The binder, a nanobody, covers a patch of helices and loops on an IrrE N-terminal-like domain-containing protein from Magnetococcales. The patch mixes aromatic rings with charged side chains.

Target sequence: MVQPAQISKQKIEELAEQFAQVVGYQPGGDLREIIENKLGGELKYADASEWFNTEDGSIKVRARKDFTITLANFTGPLRNRFTIAHELGHYVIHSRMGEVPIEAPRKGRSVAERQADAFAAAFLMPKEQFLTFFDSMGENPDLELIAGHFRVSKSAANYRAQEFGHTID

Starting nanobody: QVQLQESGGGLVQSGGSLRLSCAASRNVSITLAAGWYRQAPGNQRELVASIIKSGSTSYVDSVKGRFTISRDIAENTVYLQMNSLNPEDTAVYYCKGAQEGIFEPDTYWGKGTQVTVSS

This is the structural model for those sequences.
Amino acid sequence: MVQPAQISKQKIEELAEQFAQVVGYQPGGDLREIIENKLGGELKYADASEWFNTEDGSIKVRARKDFTITLANFTGPLRNRFTIAHELGHYVIHSRMGEVPIEAPRKGRSVAERQADAFAAAFLMPKEQFLTFFDSMGENPDLELIAGHFRVSKSAANYRAQEFGHTID
Amino acid sequence: QVQLQESGGGLVQSGGSLRLSCAASRNVSITLAAGWYRQAPGNQRELVASIIKSGSTSYVDSVKGRFTISRDIAENTVYLQMNSLNPEDTAVYYCKGAQEGIFEPDTYWGKGTQVTVSS
Repeated sequence: MVQPAQISKQKIEELAEQFAQVVGYQPGGDLREIIENKLGGELKYADASEWFNTEDGSIKVRARKDFTITLANFTGPLRNRFTIAHELGHYVIHSRMGEVPIEAPRKGRSVAERQADAFAAAFLMPKEQFLTFFDSMGENPDLELIAGHFRVSKSAANYRAQEFGHTID
Repeated sequence: QVQLQESGGGLVQSGGSLRLSCAASRNVSITLAAGWYRQAPGNQRELVASIIKSGSTSYVDSVKGRFTISRDIAENTVYLQMNSLNPEDTAVYYCKGAQEGIFEPDTYWGKGTQVTVSS
């Protein structure tokens, strides 16, 4: 089981945005490029049978620049982008860039899983960029446009808006 | 609180048929994926059949041609039609469903229904 990091949610989000700058990630960017070419990781895809037979999603970190993220081949590209960012959170925060070997399960309600979610949300949807894009729509925010700009699911974009105190009908 | 409820199990003679149903409650959806598992005493739970959003299905070899998984989206229910049953099919059958979550899919297990095949 992955142990939670001893840092606040705010610090996790700052780290995620700083890491995005270091690896050159911009909203909608190529996550495969970052994982495979910048960080030395591997992306694998599981079919439904494999997905149902394993409880983890997940990441296995063996060492620095030696990790595997397993994705579902049926959940869709936007969902998989969030999963990649979530597992990247485990790599950066919980393995400390491979210094600590870990194997993180696909799901759970642990503090460590919530930390990886916070990392993923801030990595994919940085606060200033999100609020700037949101505010550009004036009184009629369009969830589909927001989700499209950041290349996340509508549910993830809505969750991010709610974190900043906004409700989109 | 029960989110998935199996029914249709029971005692059947070898060569017979049963149809299992797994009804999802109003607040739970099985549209992303659903599967049937079984567990005989002393064994690990094994996936028997699955169906995903596209309608694609998968089966373990021991049930191919005998079992059919299907789904009625309007009734929020997944089925397992089991034909040509033999005593080796005796097990507790469990339904597992998956729906879209905020980030990761949410998954749910049913409580199980006993299937006993007599010789």

On one side, the target's Trp51, Phe52 and Phe74 meet the nanobody's framework and its three binding loops, the CDRs. On the other, the target's Arg79, Phe82, Asp117 and Tyr159 receive CDR3. Numbering is sequential along each chain and follows no antibody scheme.

Every structure and binding verdict here comes from computation rather than experiment. Each candidate is built on, and compared with, the best design so far, called the template. Replacements are always in the binder.

## Candidate 1

In CDR1, Leu32 rests on the target's Phe74 and Gly35 grazes Phe52. In CDR3, the Gly101 and Phe103 backbones hydrogen-bond to target Arg79, while the Phe103 ring meets Phe82, Asp117, Ala156 and Tyr159. Which way does predicted affinity move with L32Y/G35L/G101R/F103L?

Result: Sharply downward. No reliable bound structure emerges. Enlarging two glycines may crowd the interface, but no single replacement can be blamed.

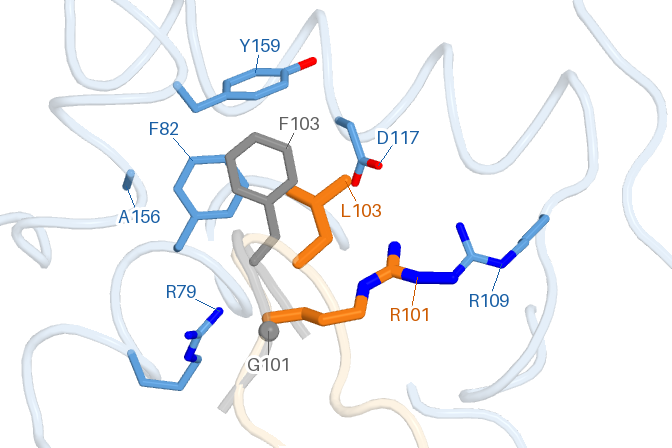
F103L and G101R near target Arg79, Phe82 and Tyr159, with old side chains gray, new ones orange and target residues blue. Throughout, dashed lines are the polar contacts of just the one model drawn; some don't hold up in repeat predictions, and the text doesn't count them.

## Candidate 2

Leu32 touches target Phe74, Ser50 in CDR2 touches Phe52, and Phe103 lies against Phe82, Asp117 and Tyr159. Suppose we introduce L32V/S50Y/F103R: what happens to binding?

Result: Predicted binding decreases, and the nanobody's placement is uncertain. Arginine could in principle pair with Asp117, but may suit the surrounding aromatics less well than a ring does.

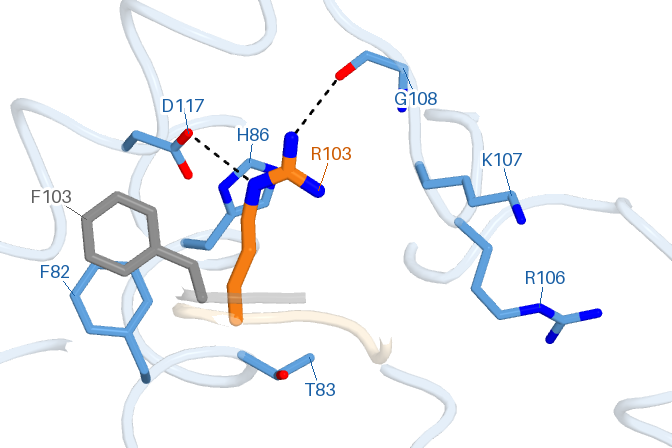
F103R with target Phe82, His86, Arg106 and Asp117.

## Candidate 3

Leu32, Ala33 and Thr107 contact the target's Phe74, Phe52 and Trp51, respectively, while Glu104 sits near the like charges of target Glu113 and Asp117. Does the L32I/A33I/E104Q/T107E variant hold on more tightly?

Result: Seemingly not; its modelled grip loosens. Its contacts cannot be read with confidence. Any relief of charge repulsion is perhaps outweighed by disturbing the aromatic cluster.

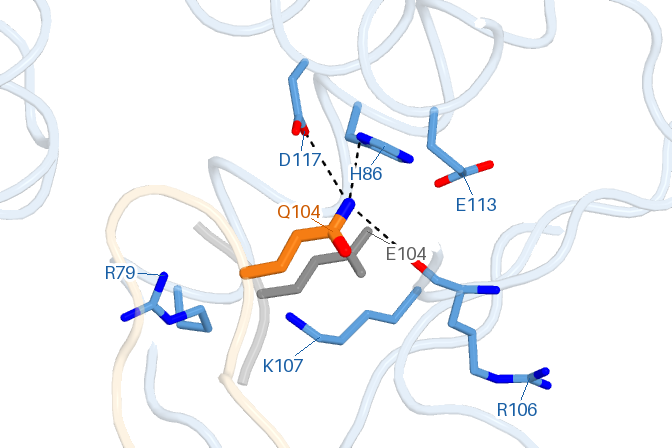
E104Q with target Arg106, Glu113 and Asp117.

## Candidate 4

Leu32 lays its branched side chain on the target's Phe74. Where does predicted affinity go with L32Y alone?

Result: Downward. The model settles on no trustworthy arrangement, but the loss belongs to this replacement. Tyrosine may be too long or rigid for the space beside Phe74.

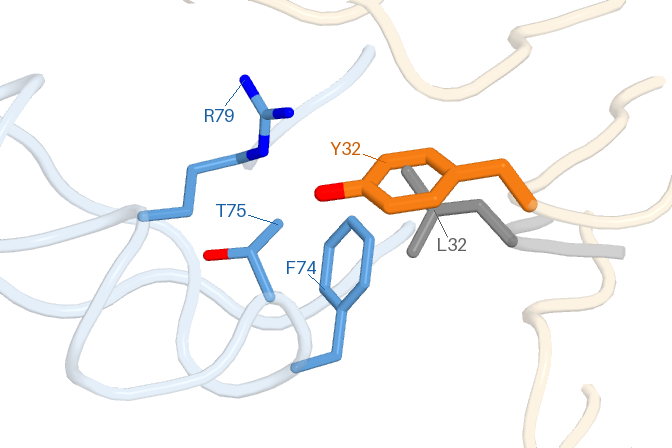
L32Y with target Phe74, Thr75 and Arg79.

## Candidate 5

Phe103 sits against target Phe82, Ala156 and Tyr159, and also the acidic Asp117. What happens to binding if we introduce F103H?

Result: Predicted binding increases, and this becomes the template. His103 contacts the target's Phe82, Thr83 and His86 and hydrogen-bonds to Asp117, so a polar ring plausibly suits this partly polar site. Elsewhere, binder Lys96 gains a salt bridge to Glu55 and Ala33 reaches Phe74, though binder Ile102 loses its backbone bonds to Arg79 and Ser155.

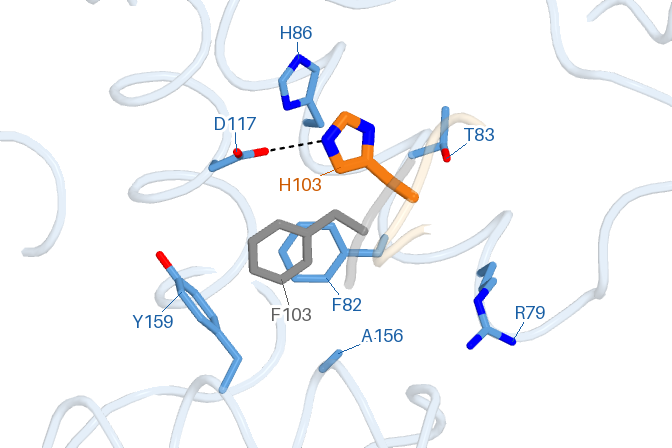
F103H with target Phe82, Thr83, His86 and Asp117.

## Candidate 6

Ser56 has no lasting contact. Glu104 now touches target Thr83 and Arg106, close to negatively charged Glu87, and Pro105 rests on Trp51 and Thr75. Does S56T/E104S/P105L grip the target more tightly?

Result: Seemingly yes, by prediction, and all three replacements carry forward. Leu105 keeps proline's partners, Ser104 only brushes Arg79, and Thr56 stays clear. Binder His103 leaves Thr83 but gains Tyr159 and a backbone bond to Arg79. Removing an acid near target acids may help, as may leucine's more adaptable hydrophobic surface.

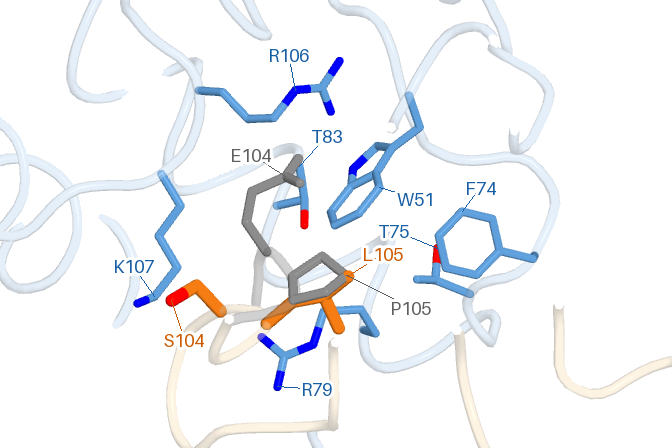
P105L and E104S with target Trp51, Thr75 and Arg79.

## Candidate 7

Leu32 leans on target Phe74, and Ile102 on Ser155 and Tyr159. In which direction does computed affinity move with L32P/I102V?

Result: Downward. Val102 keeps the same partners, but Pro32 hardly reaches Phe74. That lost packing is a likely cause, although the smaller valine may contribute.

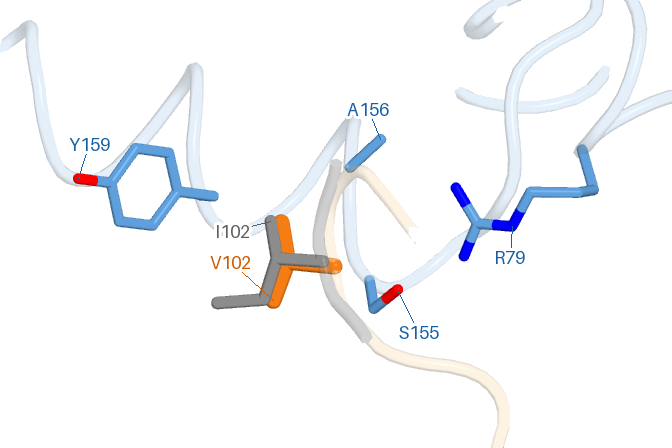
I102V with target Ser155, Ala156 and Tyr159.

## Candidate 8

Ser50 touches the target's Phe52, while Glu100 lies along Arg79 and forms a salt bridge with it. Say we introduce S50T/E100D: how does binding respond?

Result: Binding is predicted to increase, and the pair joins the template. Thr50 contacts Ala48 as well as Phe52, Asp100 preserves the salt bridge, and binder Leu105 now reaches Arg79. The added methyl may fill a small gap, while the shorter acid may draw the loop closer.

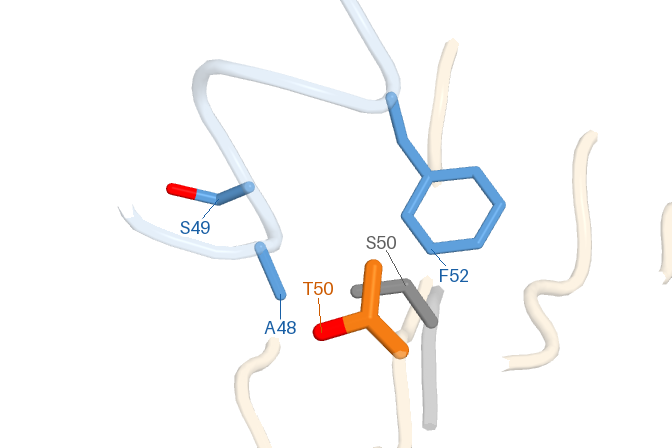
S50T with target Ala48, Ser49 and Phe52.

## Candidate 9

Ala33 meets target Phe52 and Phe74, Thr50 meets Ala48 and Phe52, Ser104 skims Arg79, and Thr107 touches Trp51. Does A33Y/T50V/S104Q/T107D hold the target more firmly?

Result: Seemingly not; its predicted grip loosens greatly, with no dependable docking. Tyrosine may overfill alanine's space, and aspartate may be a poor neighbour for Trp51.

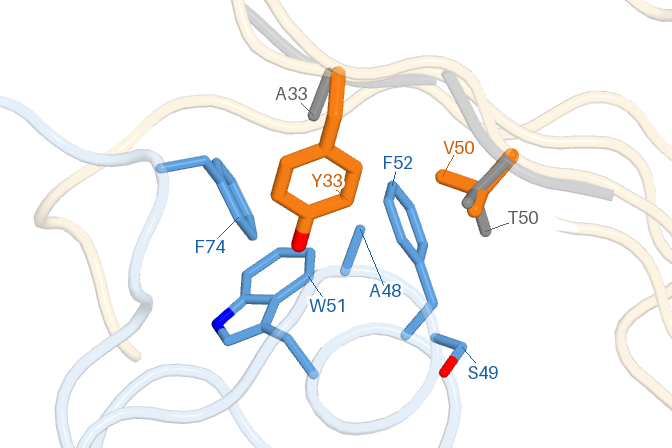
A33Y and T50V, laid onto the template's pose, with target Ala48, Phe52 and Phe74.

## Candidate 10

The binder's Ile52 contacts target Phe74, and the Gly101 backbone bonds to Arg79. Which way does expected affinity shift with I52F/G101W?

Result: Steeply downward. The bound geometry is unresolved. Both candidates that enlarge Gly101 fare very poorly, suggesting that the loop needs glycine's small size or flexibility, though neither isolates it.

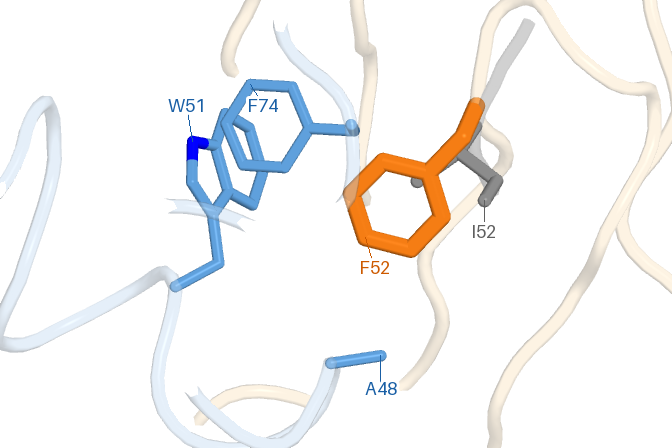
I52F with target Ala48, Trp51 and Phe74.

## Candidate 11

Ala33 nestles against target Phe52 and Phe74, while Gly35 and Ser58 just graze Phe52 and Ser49, respectively. If we introduce A33M/G35W/S58L, what happens to binding?

Result: Modelled binding decreases greatly. Met33 retains only Phe74, Trp35 meets Glu55, and Leu58 reaches Ala48 and Phe52. However, framework Tyr37 loses both its packing against Phe52 and its hydrogen bond to that residue's backbone. The added bulk probably displaces contacts worth more than those it creates.

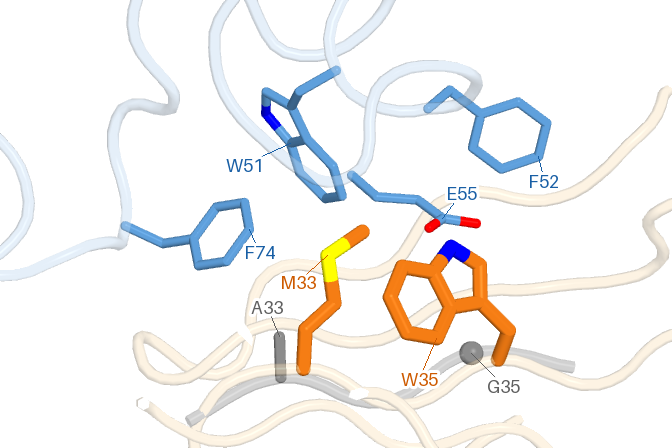
A33M and G35W with target Phe52, Glu55 and Phe74.

## Candidate 12

Ser58 brushes target Ser49, and Lys96 lies on Phe52. Ile102 contacts Ser155 and Tyr159, while Leu105 spans Trp51, Thr75 and Arg79. Does S58R/K96N/I102L/L105N cling more tightly?

Result: Seemingly not; its computed grip is far looser, and no convincing complex appears. Short, polar asparagines may remove the hydrocarbon surface that covers Trp51 and Phe52.

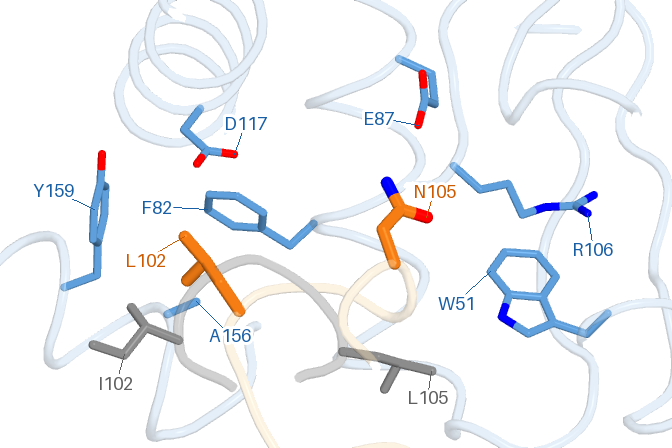
I102L and L105N with target Trp51, Phe82 and Tyr159.

## Candidate 13

Asp100 pairs with target Arg79, Ile102 touches Ser155 and Tyr159, and Thr107 rests on Trp51. Where does predicted affinity move with D100E/I102V/T107S?

Result: Downward. Glu100 keeps the salt bridge and Val102 adds a backbone bond to Arg79, but Ser107 loses steady contact with Trp51. Trimming two side chains may cost more than the new bond returns.

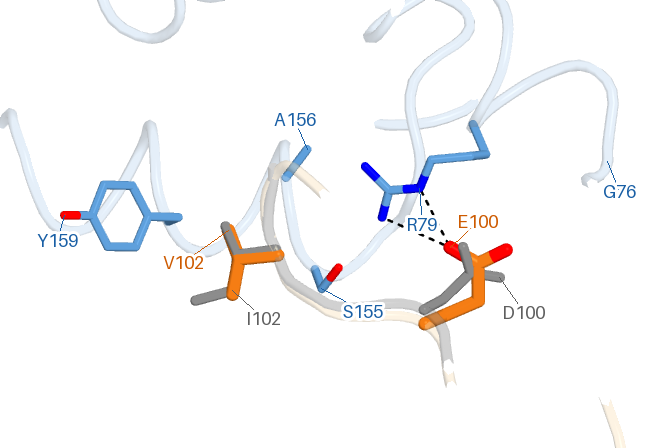
I102V and D100E with target Arg79, Ser155 and Tyr159.

## Candidate 14

Thr50 contacts target Ala48 and Phe52, Ile52 contacts Phe74, and His103 sits among Phe82, Asp117 and Tyr159. Suppose we make T50S/I52T/H103F: what becomes of binding?

Result: Predicted binding decreases. The binder's Thr52 and Phe103 keep their predecessors' partners, whereas Ser50 gives up Ala48. The missing methyl at position 50 is therefore a reasonable suspect.

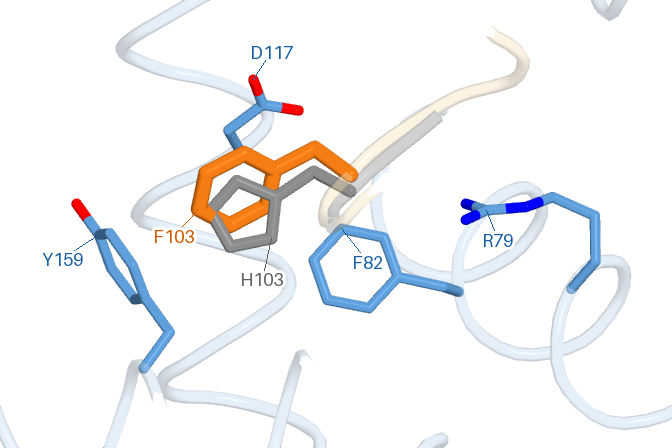
H103F with target Arg79, Phe82, Asp117 and Tyr159.

## Candidate 15

Thr31 and Asp106 make no persistent target contact, while Ile52 touches target Phe74 and Ala98 touches Trp51. Does T31L/I52T/A98V/D106L hold on more tightly?

Result: Seemingly yes, in the model, and it becomes the template. Val98 reaches both Trp51 and Phe52, binder Thr52 retains Phe74, and neither new leucine engages the target. Extra packing might explain the gain, despite binder Lys96 now approaching the like charge of Arg106, but indirect effects on loop shape are also possible.

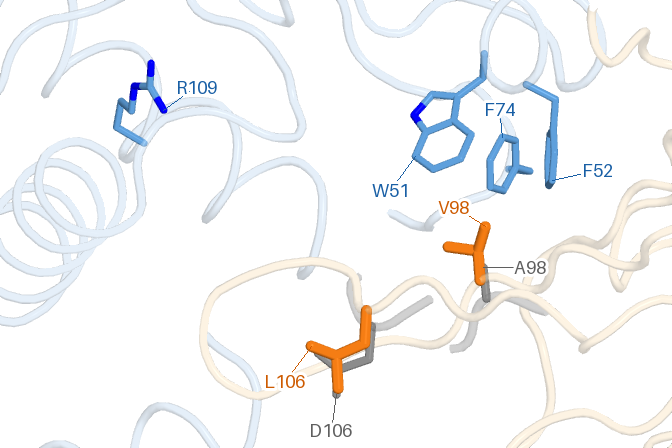
A98V and D106L with target Trp51, Phe52, Phe74 and Arg109.

## Candidate 16

Val98 bridges target Trp51 and Phe52, and His103 meets Phe82, Asp117 and Tyr159. Which direction does predicted affinity take with V98A/H103F?

Result: Neither; it stays about level, and the template stands. Ala98 loses Phe52 while Phe103 keeps histidine's contacts. Binder Ile102 gains a backbone bond to Arg79, and Leu105 reaches Phe74. These shifts may offset one another, or Val98 and His103 may matter little in this background.

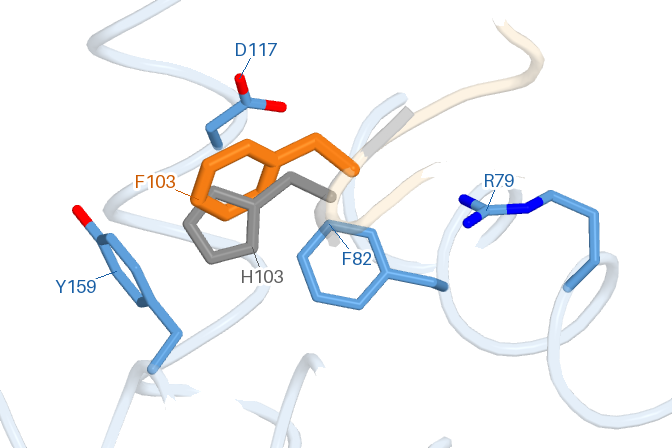
H103F among target Arg79, Phe82, Asp117 and Tyr159.

## What the target wants

The best design is candidate 15, predicted to bind far better than the start. It carries T31L/S50T/I52T/S56T/A98V/E100D/F103H/E104S/P105L/D106L.

Final sequence: QVQLQESGGGLVQSGGSLRLSCAASRNVSILLAAGWYRQAPGNQRELVATITKSGTTSYVDSVKGRFTISRDIAENTVYLQMNSLNPEDTAVYYCKGVQDGIHSLLTYWGKGTQVTVSS

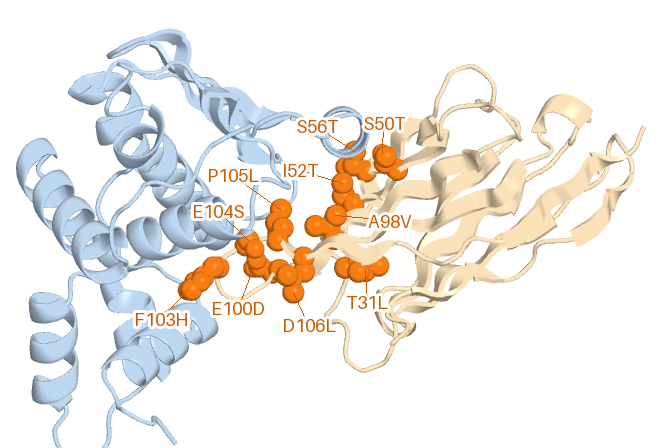
The whole final complex, with the target pale blue, the binder pale orange and side chains that differ from the start as orange spheres.

Over the target's Trp51, Phe52 and Phe74, the predictions favor a close-fitting cover of modest side chains: binder Leu32, Ala33, Thr50, Leu105 and Thr107, supported by Tyr37, Leu47 and Lys96. Threonine or isoleucine appears workable at binder position 52, as does valine or alanine at 98.

Around target Arg79, they favor an acid at binder position 100, glycine at 101 and isoleucine at 102. Position 103 suits a ring against Phe82, Asp117 and Tyr159, with histidine ahead of phenylalanine in the starting design but not clearly so later. Neutral serine at 104 avoids repelling nearby target acids.

The predictions disfavor tyrosine at binder position 32. Less certainly, since these replacements come in groups, they also disfavor bulk at 33, 35 and 101, and changes that strip packing from the target's aromatic rings.